# Mutating a minibinder against a periplasmic protease

Target, a periplasmic protease or one domain of it: MSEKKSVFADGPVLLDTPAKMLTVLTELVADDATTWRGMIDVWDTGNGAAWRVELNDDKSNQVSAKQGQYLVLTYGRLLVLDADEV

Starting binder, 93 residues: RKITIYLGEDNVVIYTGDDKFEFRVNDNFPEDLVEQVIKIIDRLTSSLSKDSKSYFIIELEDGAFEKYQEVLLSMLELLFKNKGVWRMFVFAN

Folding the sequences together gives this model.
Amino acid sequence: MSEKKSVFADGPVLLDTPAKMLTVLTELVADDATTWRGMIDVWDTGNGAAWRVELNDDKSNQVSAKQGQYLVLTYGRLLVLDADEV
Amino acid sequence: RKITIYLGEDNVVIYTGDDKFEFRVNDNFPEDLVEQVIKIIDRLTSSLSKDSKSYFIIELEDGAFEKYQEVLLSMLELLFKNKGVWRMFVFAN
Repeated sequence: MSEKKSVFADGPVLLDTPAKMLTVLTELVADDATTWRGMIDVWDTGNGAAWRVELNDDKSNQVSAKQGQYLVLTYGRLLVLDADEV
Repeated sequence: RKITIYLGEDNVVIYTGDDKFEFRVNDNFPEDLVEQVIKIIDRLTSSLSKDSKSYFIIELEDGAFEKYQEVLLSMLELLFKNKGVWRMFVFAN
């Protein structure tokens, strides 16, 4: 067996594509050790696409992130950082 | 218009307003099920209009997310190729 490498293993994850965002949500929801659930929202703005994710767990933690932002997973907490905060 | 897609452990259901497409999922998640679902999505995305917005609402049953990741990624690709006005929501749980 080799465990899949977490998308968070190399530090903050840039939400640079909707596919990356889907992959992040898939990992968080599939992890039996967590209770994260969420919603992905993707649309065409006429000047390109926009995407965002909303995540929540059973401890009332809520996280909203959008294209161009970073997600950080630390001790089971999700944090959102802007590009200038990384 | 609203297109609702349920991605479940036992079935896939697509509601297009007037029509319903249902596929049963067995113990082997067959490659042709994924292909059939994608063909319907391709047809739906090909009929998108620039004059009205189409919403794709996807609901994933708990535990189904890894099973359907390819379908979701393919749907994104098809939507981005299309010139109509669309929005896609994916709900996990």

The site is a helical face of the target (Pro18 to Ala30) beside a strand (Arg37 to Asp44). The binder's second helix lies on that face, while its fifth strand, including Trp86 to Ala92, pairs with the target strand through backbone hydrogen bonds.

All structures and effects here come from comparing computed models, not from measurements. Each variant is built on and judged against the baseline, the best design so far.

## 1. Positions 66 and 86

Here is the call for glutamate 66 to serine plus tryptophan 86 to arginine: predicted binding is far down. Binder Glu66 rests on target Ala30, and the Trp86 ring covers target Val42, Trp43 and Asp44. Losing that ring is a plausible cause, but the variant cannot be placed reliably.

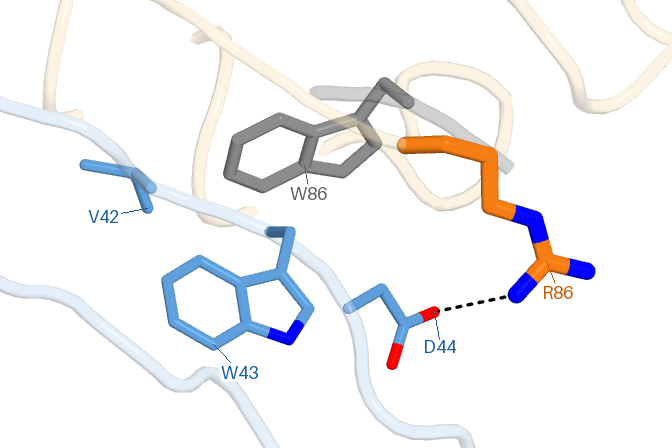
Tryptophan 86 (gray) to arginine (orange), with target Val42, Trp43 and Asp44 in blue. Throughout, dashed lines are the polar contacts of just the one model drawn; the text goes by what most predictions agree on, which may be fewer bonds.

## 2. Positions 87 and 91

Arginine 87 to alanine with phenylalanine 91 to leucine is predicted to weaken binding greatly. The arginine forms a salt bridge with target Asp41 and lies against Trp43, while the phenylalanine covers target Met39. Both replacements offer less surface, though the model is too uncertain to show their contacts.

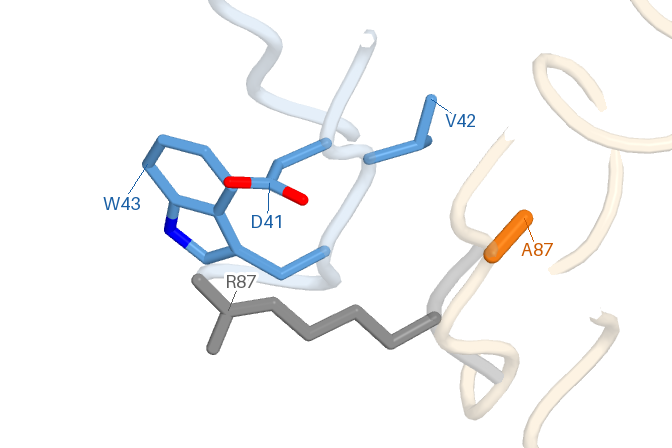
Arginine 87 to alanine, near target Asp41, Val42 and Trp43.

## 3. Positions 76 and 92

With leucine 76 to methionine and alanine 92 to proline, binding probably deteriorates. The methionine keeps target Pro18 and adds Leu22, but binder Leu72 and Leu73 lose that leucine. Proline reaches target Val29 yet drops alanine's backbone hydrogen bond to target Gly38. Lacking an amide hydrogen, it may suit strand pairing poorly.

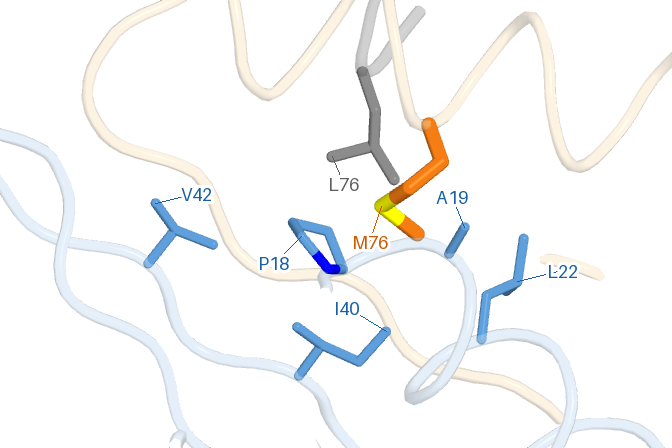
Leucine 76 to methionine, among target Pro18, Leu22 and Val42.

## 4. Positions 85 and 92

For valine 85 to proline plus alanine 92 to isoleucine, predicted binding is up, making this the new baseline. Neither residue at 85 holds a steady contact. Isoleucine keeps the backbone bond to target Gly38 and adds packing against Val29 and Ile40, while binder Gln69 gains a hydrogen bond to target Thr26. Filling the space between the target's helix and strand likely helps, although proline may contribute too.

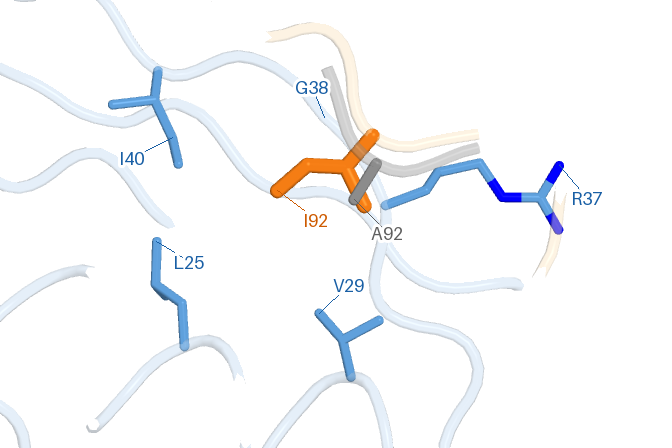
Alanine 92 to isoleucine, with target Val29, Gly38 and Ile40.

## 5. Position 76

Leucine 76 to asparagine is predicted to weaken binding severely. In the baseline, this leucine sits against target Val42 in a hydrophobic patch. No dependable pose emerges for the variant, but burying a polar amide there is a likely penalty.

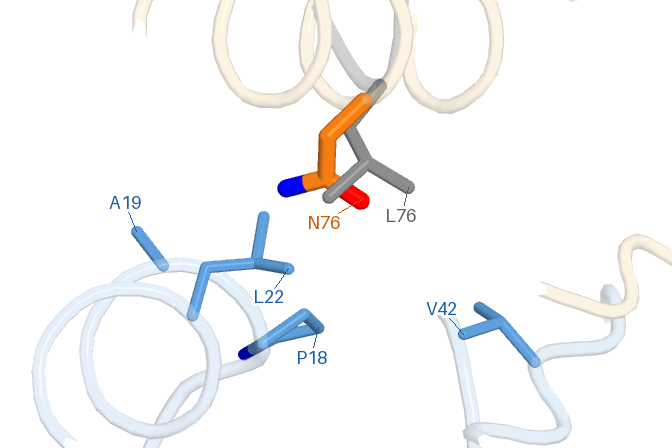
Leucine 76 to asparagine, near target Pro18, Leu22 and Val42.

## 6. Positions 65 and 87

With phenylalanine 65 to valine and arginine 87 to proline, binding is expected to deteriorate. The ring spans target Leu22, Leu25, Thr26, Val29 and Ile40, whereas valine reaches only Thr26. Proline gives up target Asp41 and Trp43, the binder shifts, and its Gln69 loses the bond to target Thr26. Either lost bulk or a distorted strand could be responsible.

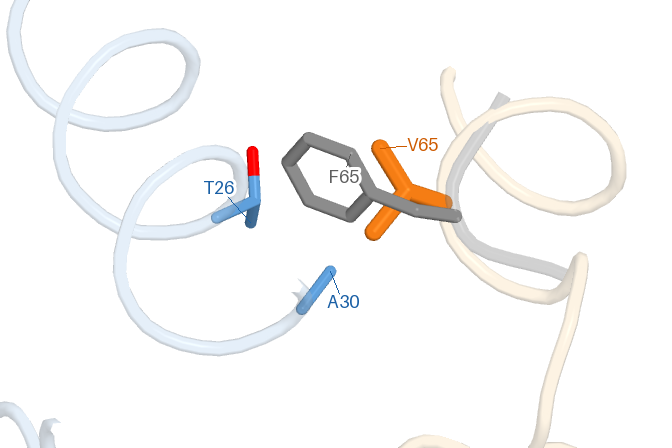
Phenylalanine 65 to valine near target Thr26 and Ala30, with the old binder overlaid on the new pose.

## 7. Positions 82 and 91

The call for asparagine 82 to leucine plus phenylalanine 91 to valine: modelled binding is about flat, so the baseline stays. Position 82 has no stable contact either way. Valine loses the ring's contact with target Met39 and only grazes Gly38. New packing elsewhere, including binder Trp86 on target Ala49, may compensate.

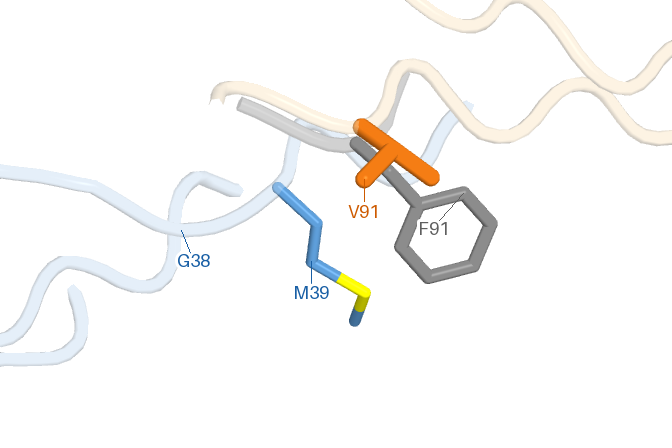
Phenylalanine 91 to valine, beside target Gly38 and Met39.

## 8. Positions 62 and 87

Aspartate 62 to alanine with arginine 87 to glutamate is predicted to strengthen binding, and both carry forward. Alanine brushes target Val29, where aspartate has no lasting contact. Glutamate still lies against target Trp43 and removes a like-charge pairing with target Arg52, but trades the salt bridge to Asp41 for possible repulsion. That bridge appears dispensable, though the contacts do not clearly explain the gain.

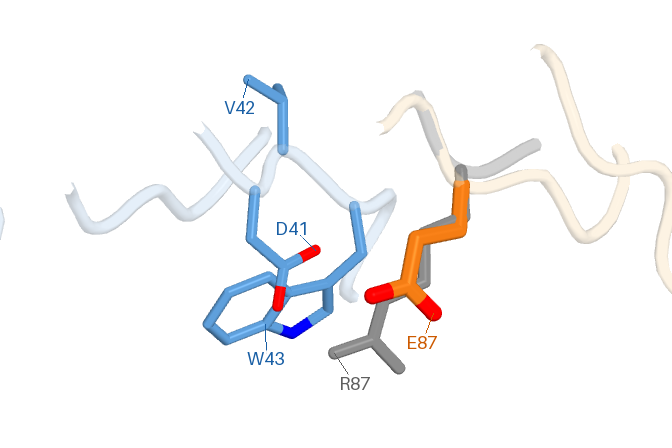
Arginine 87 to glutamate, with target Asp41, Val42 and Trp43.

## 9. Position 88

For the methionine 88 to leucine variant, binding probably stays about the same. Both residues make the backbone hydrogen bond to target Val42. Leucine also packs against it, with no evident benefit, so methionine remains.

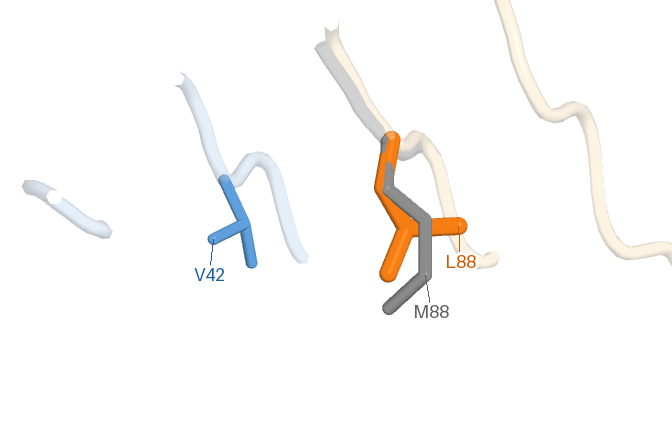
Methionine 88 to leucine, next to target Val42.

## 10. Position 65

For phenylalanine 65 to methionine, computed binding is up, and the mutation joins the baseline. Methionine keeps target Leu25, Thr26 and Val29 while letting go of Leu22. Since it adds no partner, the gain may reflect a flexible chain fitting the helix more comfortably than a rigid ring.

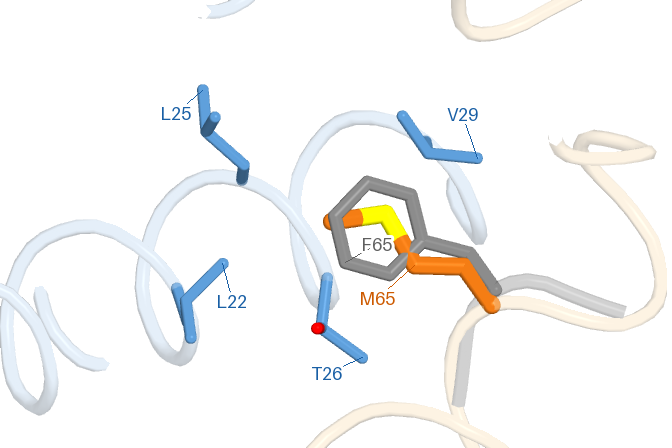
Phenylalanine 65 to methionine, with target Leu22, Leu25, Thr26 and Val29.

## 11. Position 66

Glutamate 66 to lysine is predicted to leave binding essentially unchanged, and glutamate stays. Either side chain leans on target Thr26, suggesting that this contact depends more on the carbon chain than on the charge at its tip.

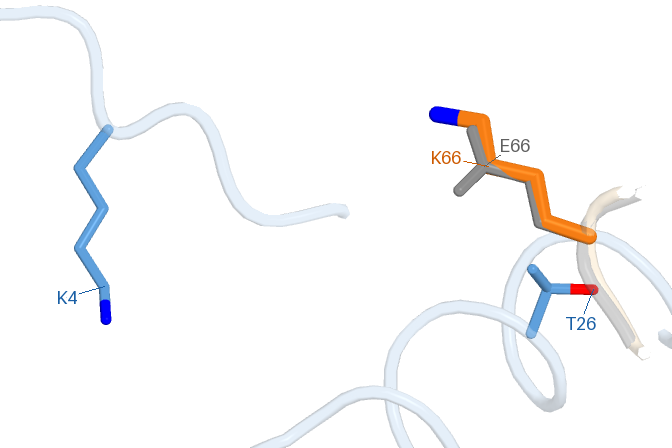
Glutamate 66 to lysine, with target Lys4 and Thr26.

## 12. Positions 62 and 85

With alanine 62 to phenylalanine and proline 85 to threonine, binding probably weakens. The ring reaches target Arg37 instead of skimming Val29. Threonine loses proline's light touch on target Asp44, and binder Gly84 and Trp86 lose their backbone bonds to it. Proline may hold this loop in shape, though the paired change leaves that open.

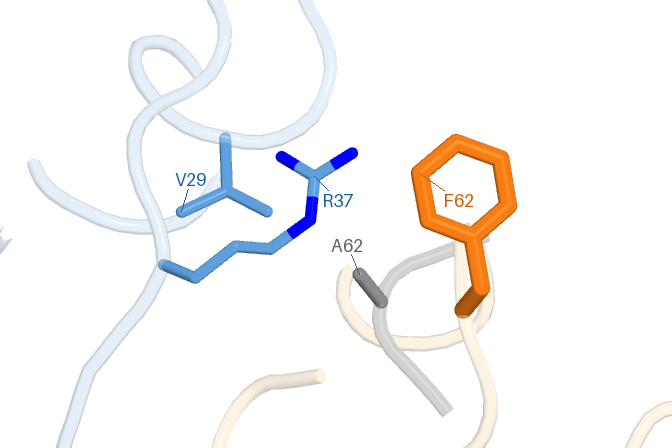
Alanine 62 to phenylalanine, near target Val29 and Arg37.

## 13. Positions 88 and 90

Here is the call for methionine 88 to tyrosine plus valine 90 to isoleucine: predicted binding is sharply down. Their backbone bonds to target Val42 and Ile40 survive, as does packing on Ile40. Tyrosine adds contact with Val42, while binder Trp86 loses target Ala49. These small changes hardly explain the drop, though crowding is possible.

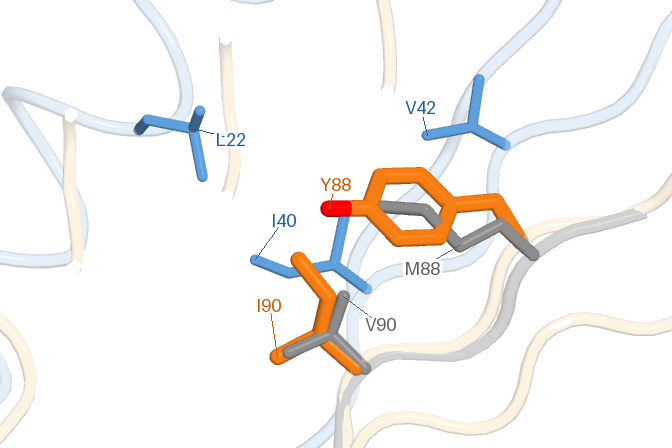
Methionine 88 to tyrosine and valine 90 to isoleucine, with target Leu22, Ile40 and Val42.

## 14. Positions 83 and 91

Lysine 83 to tyrosine with phenylalanine 91 to valine is predicted to weaken binding. Tyrosine loses lysine's faint contact with target Asp44, and valine only skims target Gly38 and Met39 where the ring rests on Met39. The binder helix also repacks, its Leu76 trading target Val42 for Trp51. Variant 7 tolerates the same valine, so the cost may lie in the tyrosine or the changed background.

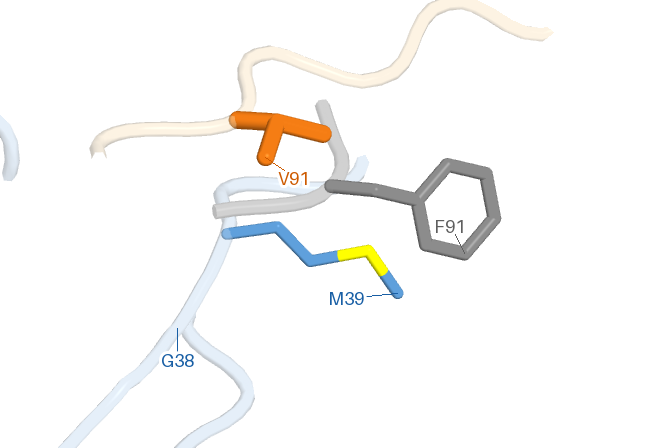
Phenylalanine 91 to valine, with target Gly38 and Met39.

## 15. Positions 69 and 88

With glutamine 69 to valine and methionine 88 to phenylalanine, binding is expected to deteriorate. Glutamine touches target Leu22 and hydrogen-bonds to Thr23 and Thr26; valine's nonpolar side chain merely rests on Thr26. Phenylalanine keeps the backbone bond to target Val42 and packs there, but binder Trp86 again loses target Ala49. Both mutations may contribute.

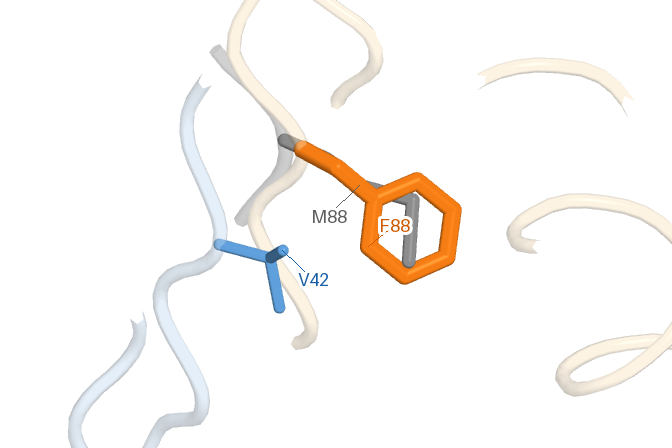
Methionine 88 to phenylalanine, beside target Val42.

## 16. Positions 87 and 91

For glutamate 87 to leucine plus phenylalanine 91 to aspartate, modelled binding is far down. Leucine contacts target Met39 and Asp41 instead of Trp43, and aspartate abandons Met39 without finding a steady partner. The binder shifts, pulling its Met65 off target Leu25 and Val29. A charge may be unwelcome beside Met39, but neither mutation is tested alone.

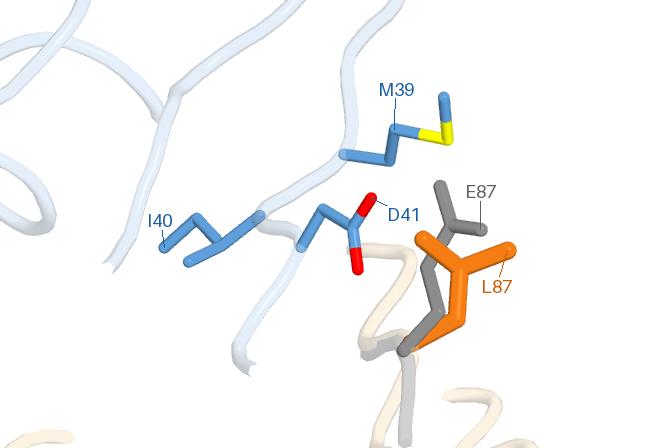
Glutamate 87 to leucine near target Met39, Ile40 and Asp41, with the old binder overlaid on the new pose.

## The resulting design

The best design is variant 10: RKITIYLGEDNVVIYTGDDKFEFRVNDNFPEDLVEQVIKIIDRLTSSLSKDSKSYFIIELEAGAMEKYQEVLLSMLELLFKNKGPWEMFVFIN

It carries Ala62, Met65, Pro85, Glu87 and Ile92. Its interface is confidently modelled, and its predicted binding is far better than the starting binder's.

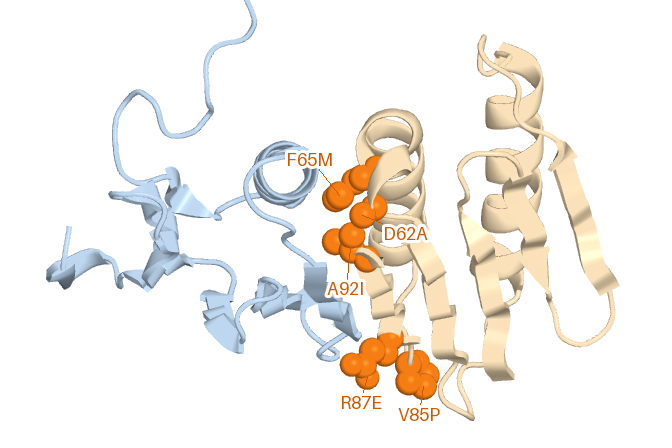
The final complex, with the target pale blue, the binder pale orange and mutated side chains as orange spheres.

## What this target wants

The predictions favor an intact strand pairing, with binder residues 86, 88, 90 and 92 bonded to the backbone of target Asp44, Val42, Ile40 and Gly38. The preferred side chains are a broad tryptophan at 86, methionine or leucine at 88, valine at 90 and isoleucine at 92, with proline in the loop at 85. Binder position 87 does best when it reaches target Trp43, and needs no salt bridge. Most of this evidence comes from paired mutations.

On the binder helix, the models favor flexible hydrophobic methionine at 65, hydrogen-bonding glutamine at 69, and nonpolar Leu72, Leu73, Leu76 and Phe80 over the patch around target Pro18, Leu22 and Val42. Position 66 accepts either charge.

The clearest thing to avoid is a polar residue such as asparagine at binder position 76. Paired mutations also argue against proline within the strand, aromatic rings at 88, a short side chain at 65, and charges in place of the rings at 86 and 91.